# A minibinder against a Chamaesiphon DUF6876 protein

The starting design is an 89-residue minibinder that rests its first helix, a loop and its third strand against the target, a DUF6876 domain-containing protein from Chamaesiphon. All structures and binding effects here come from computation, not measurement.

Target sequence: MTPTKALNAQEWESHLGYFYGSENSYYRRTPLGRIDYTDGIRFLEQHGCYWLIDAIASYQNTEFKAQDDRQFWKLTVDLQTQQAQLICDDGNGNIRVNKEINYTDFPLPELKIYVEIGDRVFLCLMSEY

Starting design: NVEVKEGDNEIELSESGLSEEEKDLVVMKLYSLDPRFRSSWNEEVSVIEDDGELKILVYKKKLKKLEKKGLTIETIKELFEKAVEIVKQ

Predicted structure:
Amino acid sequence: MTPTKALNAQEWESHLGYFYGSENSYYRRTPLGRIDYTDGIRFLEQHGCYWLIDAIASYQNTEFKAQDDRQFWKLTVDLQTQQAQLICDDGNGNIRVNKEINYTDFPLPELKIYVEIGDRVFLCLMSEY
Amino acid sequence: NVEVKEGDNEIELSESGLSEEEKDLVVMKLYSLDPRFRSSWNEEVSVIEDDGELKILVYKKKLKKLEKKGLTIETIKELFEKAVEIVKQ
């Protein structure tokens, strides 16, 4: 059984529209520490977007976490070229990360993920915030 | 035993039968036992939990980069099995 299940754009839009709150909390350990996350982020992980969660987690060292208590992540995908850009800002127009992604088959042009920094690093979809 | 399955985009190595505490310990051991594996996180591999199993996903497009580091599916399998063995002893 593979954890990645390919969904088309309509399936993604349908499922993502279902996540407006989260009944459960999940976590995993990374080389930089533990991250916690919502049902919506778990769904991303299960359907091919574990790389995105890894990418966001890879920035969560002590110095990066100390900059802001909230991070606003946006993945923007050019559906024709399958190139993408991953941007993090502080909610006040200050860009913290601007990373080019050479390839993704994620079929929607945009995905927003929020990270809250407290005792834990907590990820959720914008719709679950 | 660590099971190996090949998917469309990744090769999956999985271990069932671990408690939640054991999964935590195995993950920490994976990253500590082999710095080549630790450096492959977020590049060539991912470590996730799915359907109650702990899984290492190896991106098929990145196998050459892993080989340059001296890692193969077999050495990653051996590393995973070693981590499980240490935790369960």
């Amino acid at each position: 059984m593979t954890p990645t299940k390919a969904l088309n754009a309509q399936e993604w839009e349908s499922h993502l529209g279902y996540f407006y709150g989260s009944e459960n909390s999940y976590y995993r350990r990374t080389p930089l520490g533990r991250i916690d996350y919502t049902d919506g982020i778990r769904f991303l992980e299960q359907h091919g977007c574990y790389w995105l969660i890894d990418a966001i987690a890879s920035y969560q060292n002590t110095e990066f976490k100390a900059q802001d208590d909230r991070q606003f992540w946006k993945l923007t995908v050019d559906l024709q070229t399958q190139q993408a850009q991953l941007i993090c800002d502080d909610g006040n127009g200050n860009i913290r990360v601007n990373k080019e992604i050479n390839y993704t088959d994620f079929p929607l042009p945009e995905l927003k993920i929020y990270v809250e920094i407290g005792d834990r690093v907590f990820l959720c979809l914008m719709s679950e915030y | 035993n660590v099971e190996v399955k090949e998917g469309d985009n990744e090769i999956e190595l999985s271990e069932s039968g671990l408690s939640e505490e054991e999964k935590d310990l195995v993950v920490m051991k994976l990253y500590s036992l082999d710095p080549r594996f630790r450096s492959s996180w977020n590049e060539e591999v991912s470590v996730i939990e799915d359907d109650g199993e702990l899984k290492i996903l190896v991106y098929k497009k990145k196998l050459k980069k892993l080989e340059k580091k001296g890692l193969t599916i077999e050495t990653i399998k051996e590393l995973f099995e070693k981590a499980v063995e240490i935790v369960k002893q």

On the binder's first helix, Asp24, Val27 and Met28 gather around target Arg29, while Tyr31 lies against target Thr30 and Pro31. Binder Trp41 reaches from its loop to both that target pair and the target helix carrying Asp54. The third strand makes backbone hydrogen bonds to target Arg28 and Arg42. Each candidate is one swap in the binder, made on the current lead, meaning the best design so far.

## The first helix and the strands

With p.Val27Trp, the binder is expected to bind far less tightly. Valine sits against target Arg29, and with tryptophan no reliable pose emerges. The indole is probably too large for the space this helix position has.

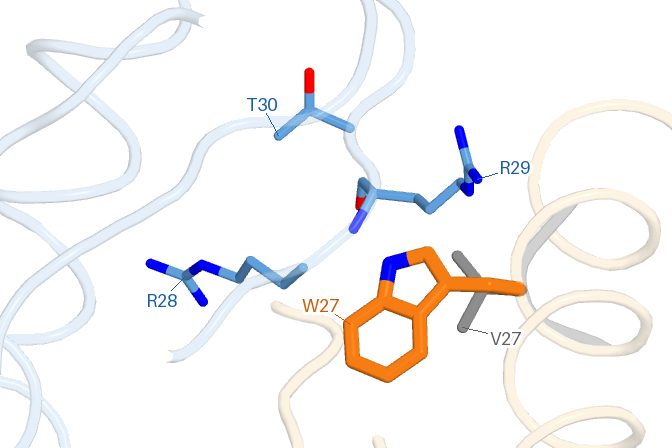
Swap p.Val27Trp overlaid on the earlier pose, with the old side chain gray, the new one orange, and target Arg28, Arg29 and Thr30 blue. Here and below, any dashes link polar atoms that lie close in one sampled model; a bond that most other predictions lack is treated as absent in the text.

Calculations indicate that p.Glu49Asn strongly disfavors complex formation. The third-strand glutamate has a backbone hydrogen bond to target Arg42, whereas the asparagine candidate cannot be placed with confidence. A backbone contact does not by itself explain such sensitivity to the side chain.

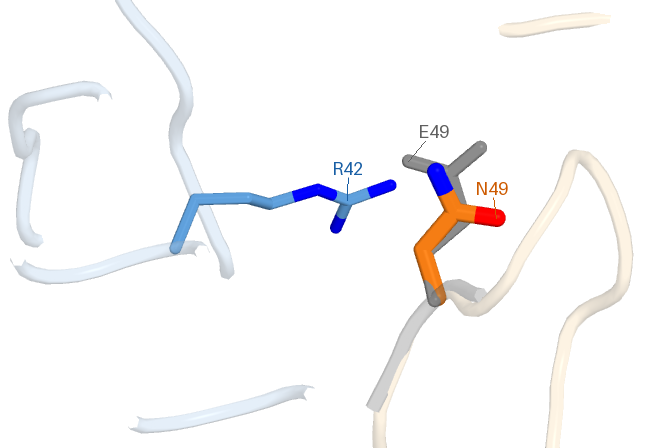
Swap p.Glu49Asn overlaid on the earlier pose, beside target Arg42.

Versus the current lead, p.Glu10Tyr is predicted to bind far worse. The second-strand glutamate hydrogen-bonds to target Tyr50, while tyrosine only grazes target Glu45, Gln46 and Tyr50. The binder shifts and loses the backbone bonds to target Arg28 and Arg42, which suggests that making room for the ring unseats the third strand.

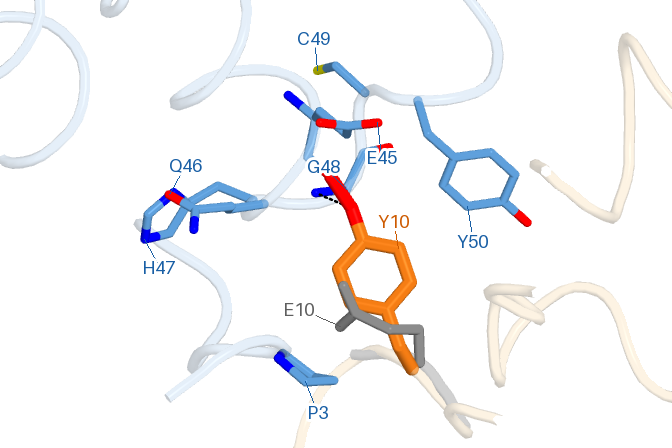
Swap p.Glu10Tyr near target Glu45, Gln46 and Tyr50, with the old binder overlaid on the new pose.

## The binder's loops

Candidate p.Asn9Phe | predicted affinity: down. Asparagine brushes target Asp105, and phenylalanine finds no steady partner. The pose moves, so that binder Asp8 replaces Glu10 in bonding to target Tyr50, and binder Glu20 replaces Asp24 at target Tyr27. A new salt bridge from binder Glu20 to target Arg29 apparently does not make up for the rearrangement.

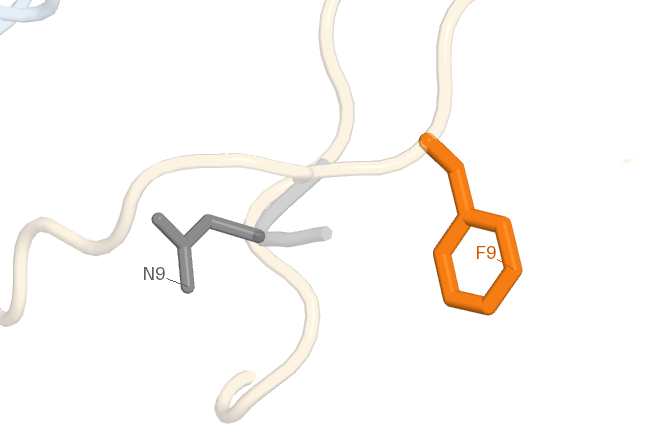
Swap p.Asn9Phe, with the old binder overlaid on the new pose and no target residue close enough to draw.

With p.Trp41Asn, much weaker binding is expected. Tryptophan touches target Thr30, Pro31, Ala57 and Ser58, and both contacts and hydrogen-bonds to target Asp54. Asparagine yields no trustworthy pose, probably because a small amide can donate a hydrogen bond but cannot span that surface.

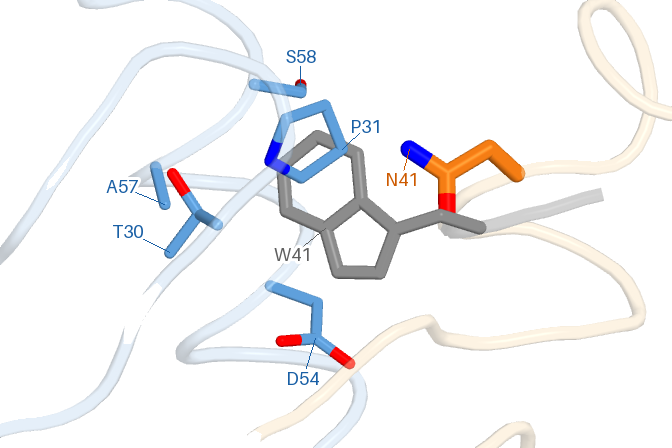
Swap p.Trp41Asn among target Thr30, Pro31, Asp54, Ala57 and Ser58.

Calculations indicate that p.Lys61Arg favors complex formation. Both side chains only skim target Tyr103, so the contacts do not account for the gain, although a flat guanidinium group generally suits an aromatic neighbor. This candidate becomes the current lead.

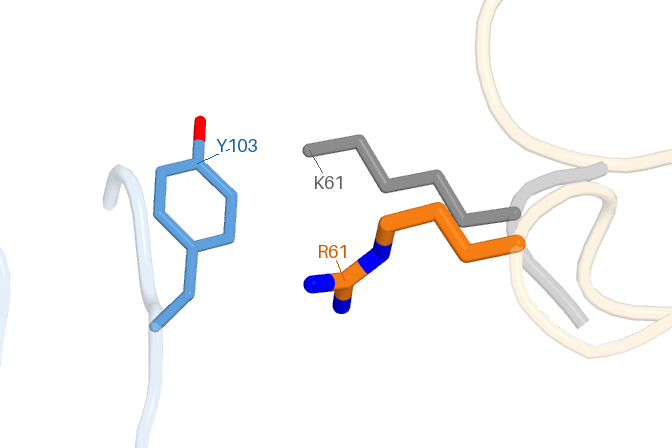
Swap p.Lys61Arg beside target Tyr103.

## The sheet and helix around target Tyr50, Arg42 and Pro31

Against the current lead, p.Tyr59His is modelled to bind worse. On the fourth strand, tyrosine rests against target Tyr50, which histidine hardly reaches. The smaller ring probably buries less surface.

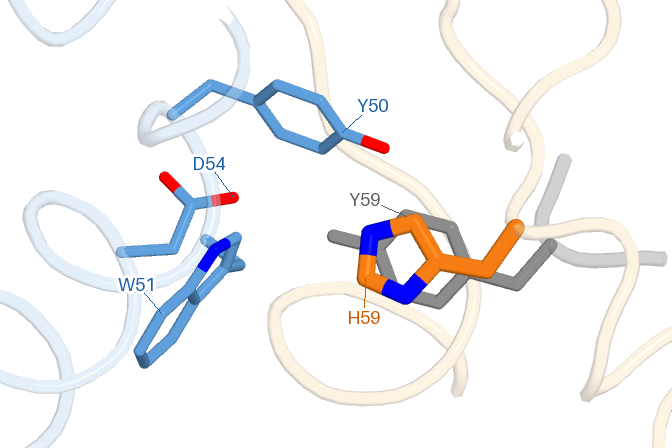
Swap p.Tyr59His near target Tyr50, Trp51 and Asp54.

Candidate p.Glu49Trp | predicted affinity: about flat. Tryptophan keeps the backbone bond to target Arg42, and binder Lys23 gains a hydrogen bond to target Tyr27. Negative charge therefore seems dispensable here, and asparagine's trouble may lie in its poor fit to a regular strand. The lead keeps Glu49.

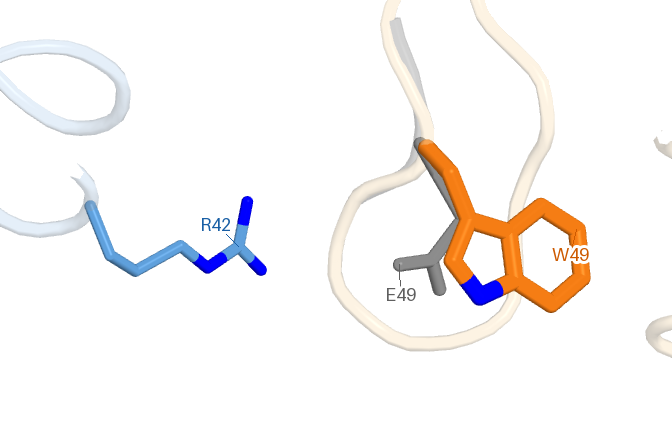
Swap p.Glu49Trp beside target Arg42.

With p.Tyr31Gln, the binder is expected to hold far less tightly. The helix tyrosine covers target Thr30 and Pro31, and glutamine leaves the binder without a dependable placement. Aromatic rings pair well with proline, and a flexible amide is probably a poor substitute.

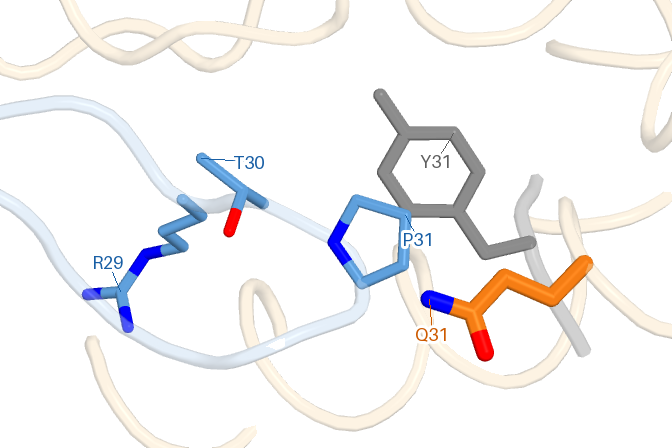
Swap p.Tyr31Gln near target Arg29, Thr30 and Pro31.

By calculation, p.Tyr59Arg favors the complex. Where tyrosine leans on target Tyr50, arginine lies against target Trp51, possibly forming a cation–π interaction. Binder Asn9 gains a hydrogen bond to target Asp105, and binder Trp41 now reaches target Leu32. Hydrogen bonds from binder Glu10 to target Tyr50 and from binder Asn42 to the backbone of target Ala55 disappear. Arg59 joins Arg61 in the current lead.

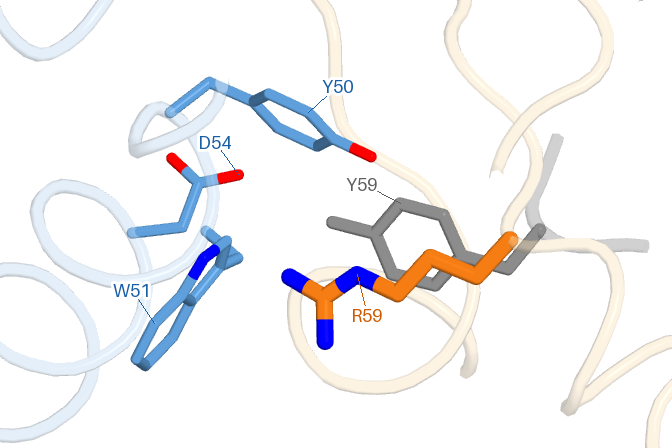
Swap p.Tyr59Arg near target Tyr50, Trp51 and Asp54.

Versus this lead, p.Glu10Tyr is predicted to bind far worse. Glutamate now only brushes target Pro3 and Tyr50, while tyrosine settles against target Tyr50. Binder Asn42 gains hydrogen bonds to target Ala55 and Ser58, but the new contacts with target Asp105 and Leu32 are lost. In both backgrounds, the ring seems to disturb the interface beyond its own site.

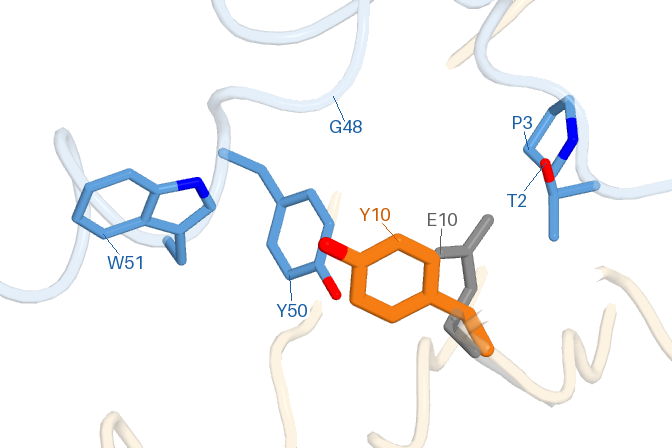
Swap p.Glu10Tyr near target Pro3, Tyr50 and Trp51.

## The loops facing target Tyr103 and Asp54

Candidate p.Arg61Lys | predicted affinity: sharply down. Either residue now rests against target Tyr103. With lysine, binder Arg59 picks up target Tyr50 and binder Trp41 loses target Leu32. The local contacts leave the size of the drop unexplained, but arginine is preferred in both directions of this swap and stays.

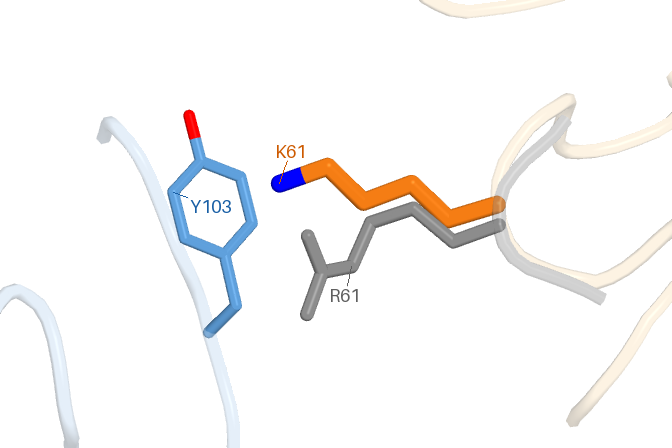
Swap p.Arg61Lys beside target Tyr103.

With p.Asn42Ala, the binder is expected to bind more tightly. Asparagine touches target Asp54 and Ser58, alanine keeps only the former, and binder Ile48 gains contact with target Arg28. The amide has no hydrogen bond to the target by this stage, so trimming it may avoid burying an unsatisfied polar group. Ala42 is carried forward.

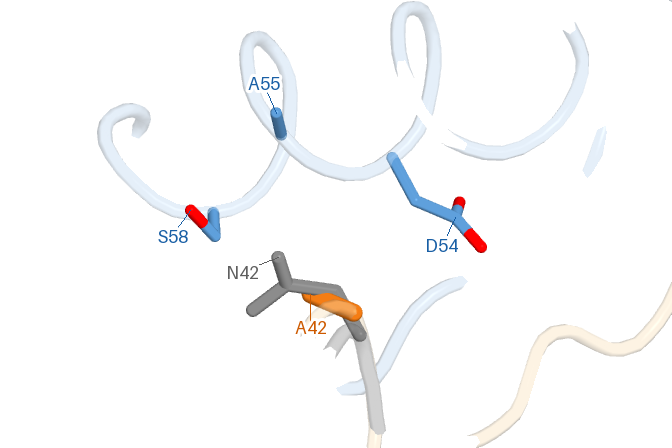
Swap p.Asn42Ala near target Asp54, Ala55 and Ser58.

## The rim and the aromatic patch

Calculations indicate that p.Glu20Asp is roughly neutral toward complex formation. The first-helix glutamate just grazes target Tyr27, and the shorter aspartate has no lasting contact, so there is probably little to lose. Binder Asp50 gains a hydrogen bond to target Gln46 without evident benefit, and the lead is unchanged.

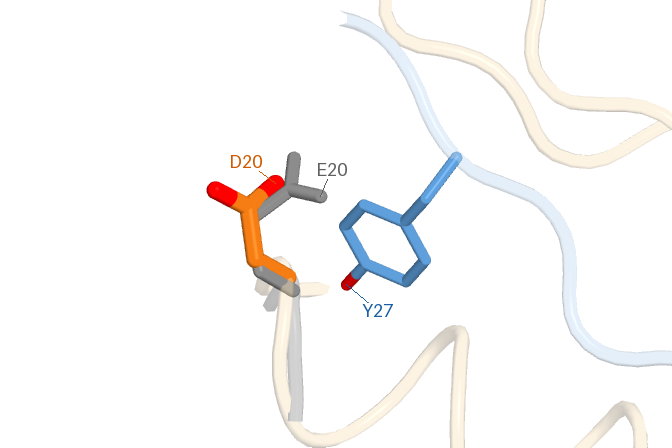
Swap p.Glu20Asp beside target Tyr27.

Versus the current lead, p.Glu6Lys is predicted to bind about equally well. Neither residue holds a target contact from this first-strand position, which likely explains why charge reversal is tolerated. Binder Asp50 again bonds to target Gln46, and the swap is not kept.

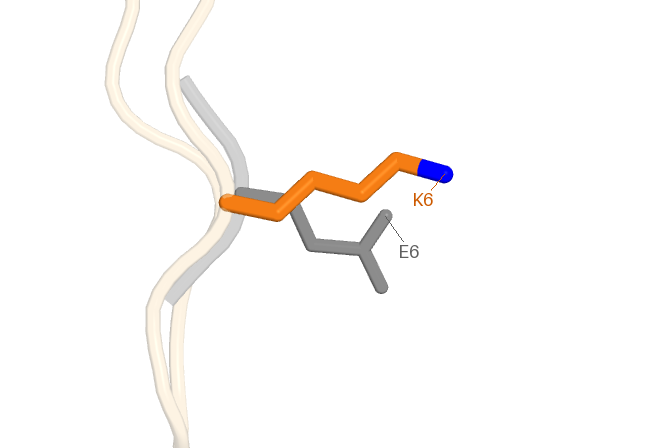
Swap p.Glu6Lys, with no target residue close enough to draw.

Candidate p.Arg59Phe | predicted affinity: sharply down. Phenylalanine sits against target Tyr50, giving up arginine's contact with target Trp51. Binder Arg38 gains a hydrogen bond to the backbone of target Pro31, while binder Ile48 leaves target Arg28. Tyrosine, histidine and phenylalanine all face target Tyr50, suggesting that arginine's advantage lies in reaching target Trp51.

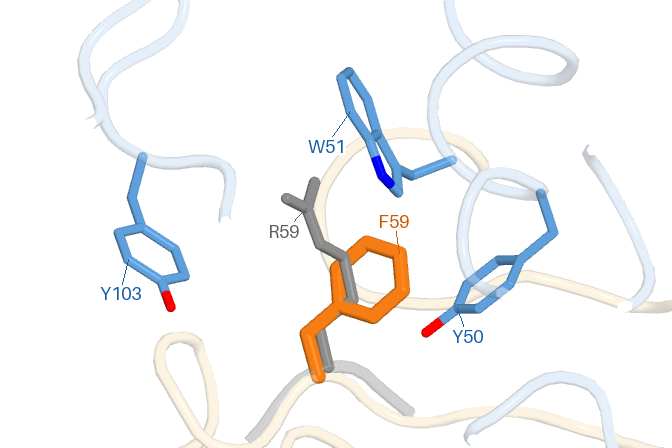
Swap p.Arg59Phe near target Tyr50, Trp51 and Tyr103.

## The whole interface

The best design overall carries p.Asn42Ala, p.Tyr59Arg and p.Lys61Arg. It is predicted to bind far better than the starting design, and its interface is modelled with confidence.

Final design: NVEVKEGDNEIELSESGLSEEEKDLVVMKLYSLDPRFRSSWAEEVSVIEDDGELKILVRKRKLKKLEKKGLTIETIKELFEKAVEIVKQ

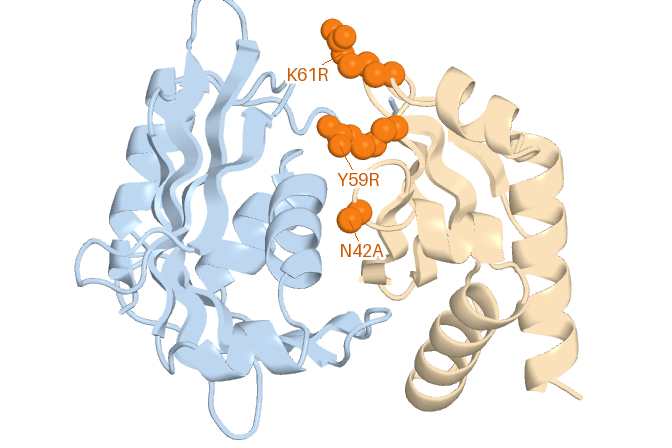
The whole final complex, with the target pale blue, the binder pale orange and the side chains that differ from the start as orange spheres.

The predictions favor large aromatics at binder positions 31 and 41: tyrosine over target Thr30 and Pro31, and tryptophan spanning that loop and the helix around target Asp54. They favor compact residues nearby, with valine at 27 and alanine at 42. At binder positions 59 and 61 they prefer arginine, set against target Trp51 and Tyr103 respectively.

Binder position 49 accepts glutamate or tryptophan, both of which preserve the backbone bond to target Arg42. Binder Asp24, Glu43 and Asp50 form modelled salt bridges with target Arg29, Lys99 and Arg42 respectively, though no swap tests their worth.

In the binder, the predictions argue against amides at 31, 41 or 49, bulky rings at 9, 10 or 27, a ring in place of Arg59, and lysine in place of Arg61.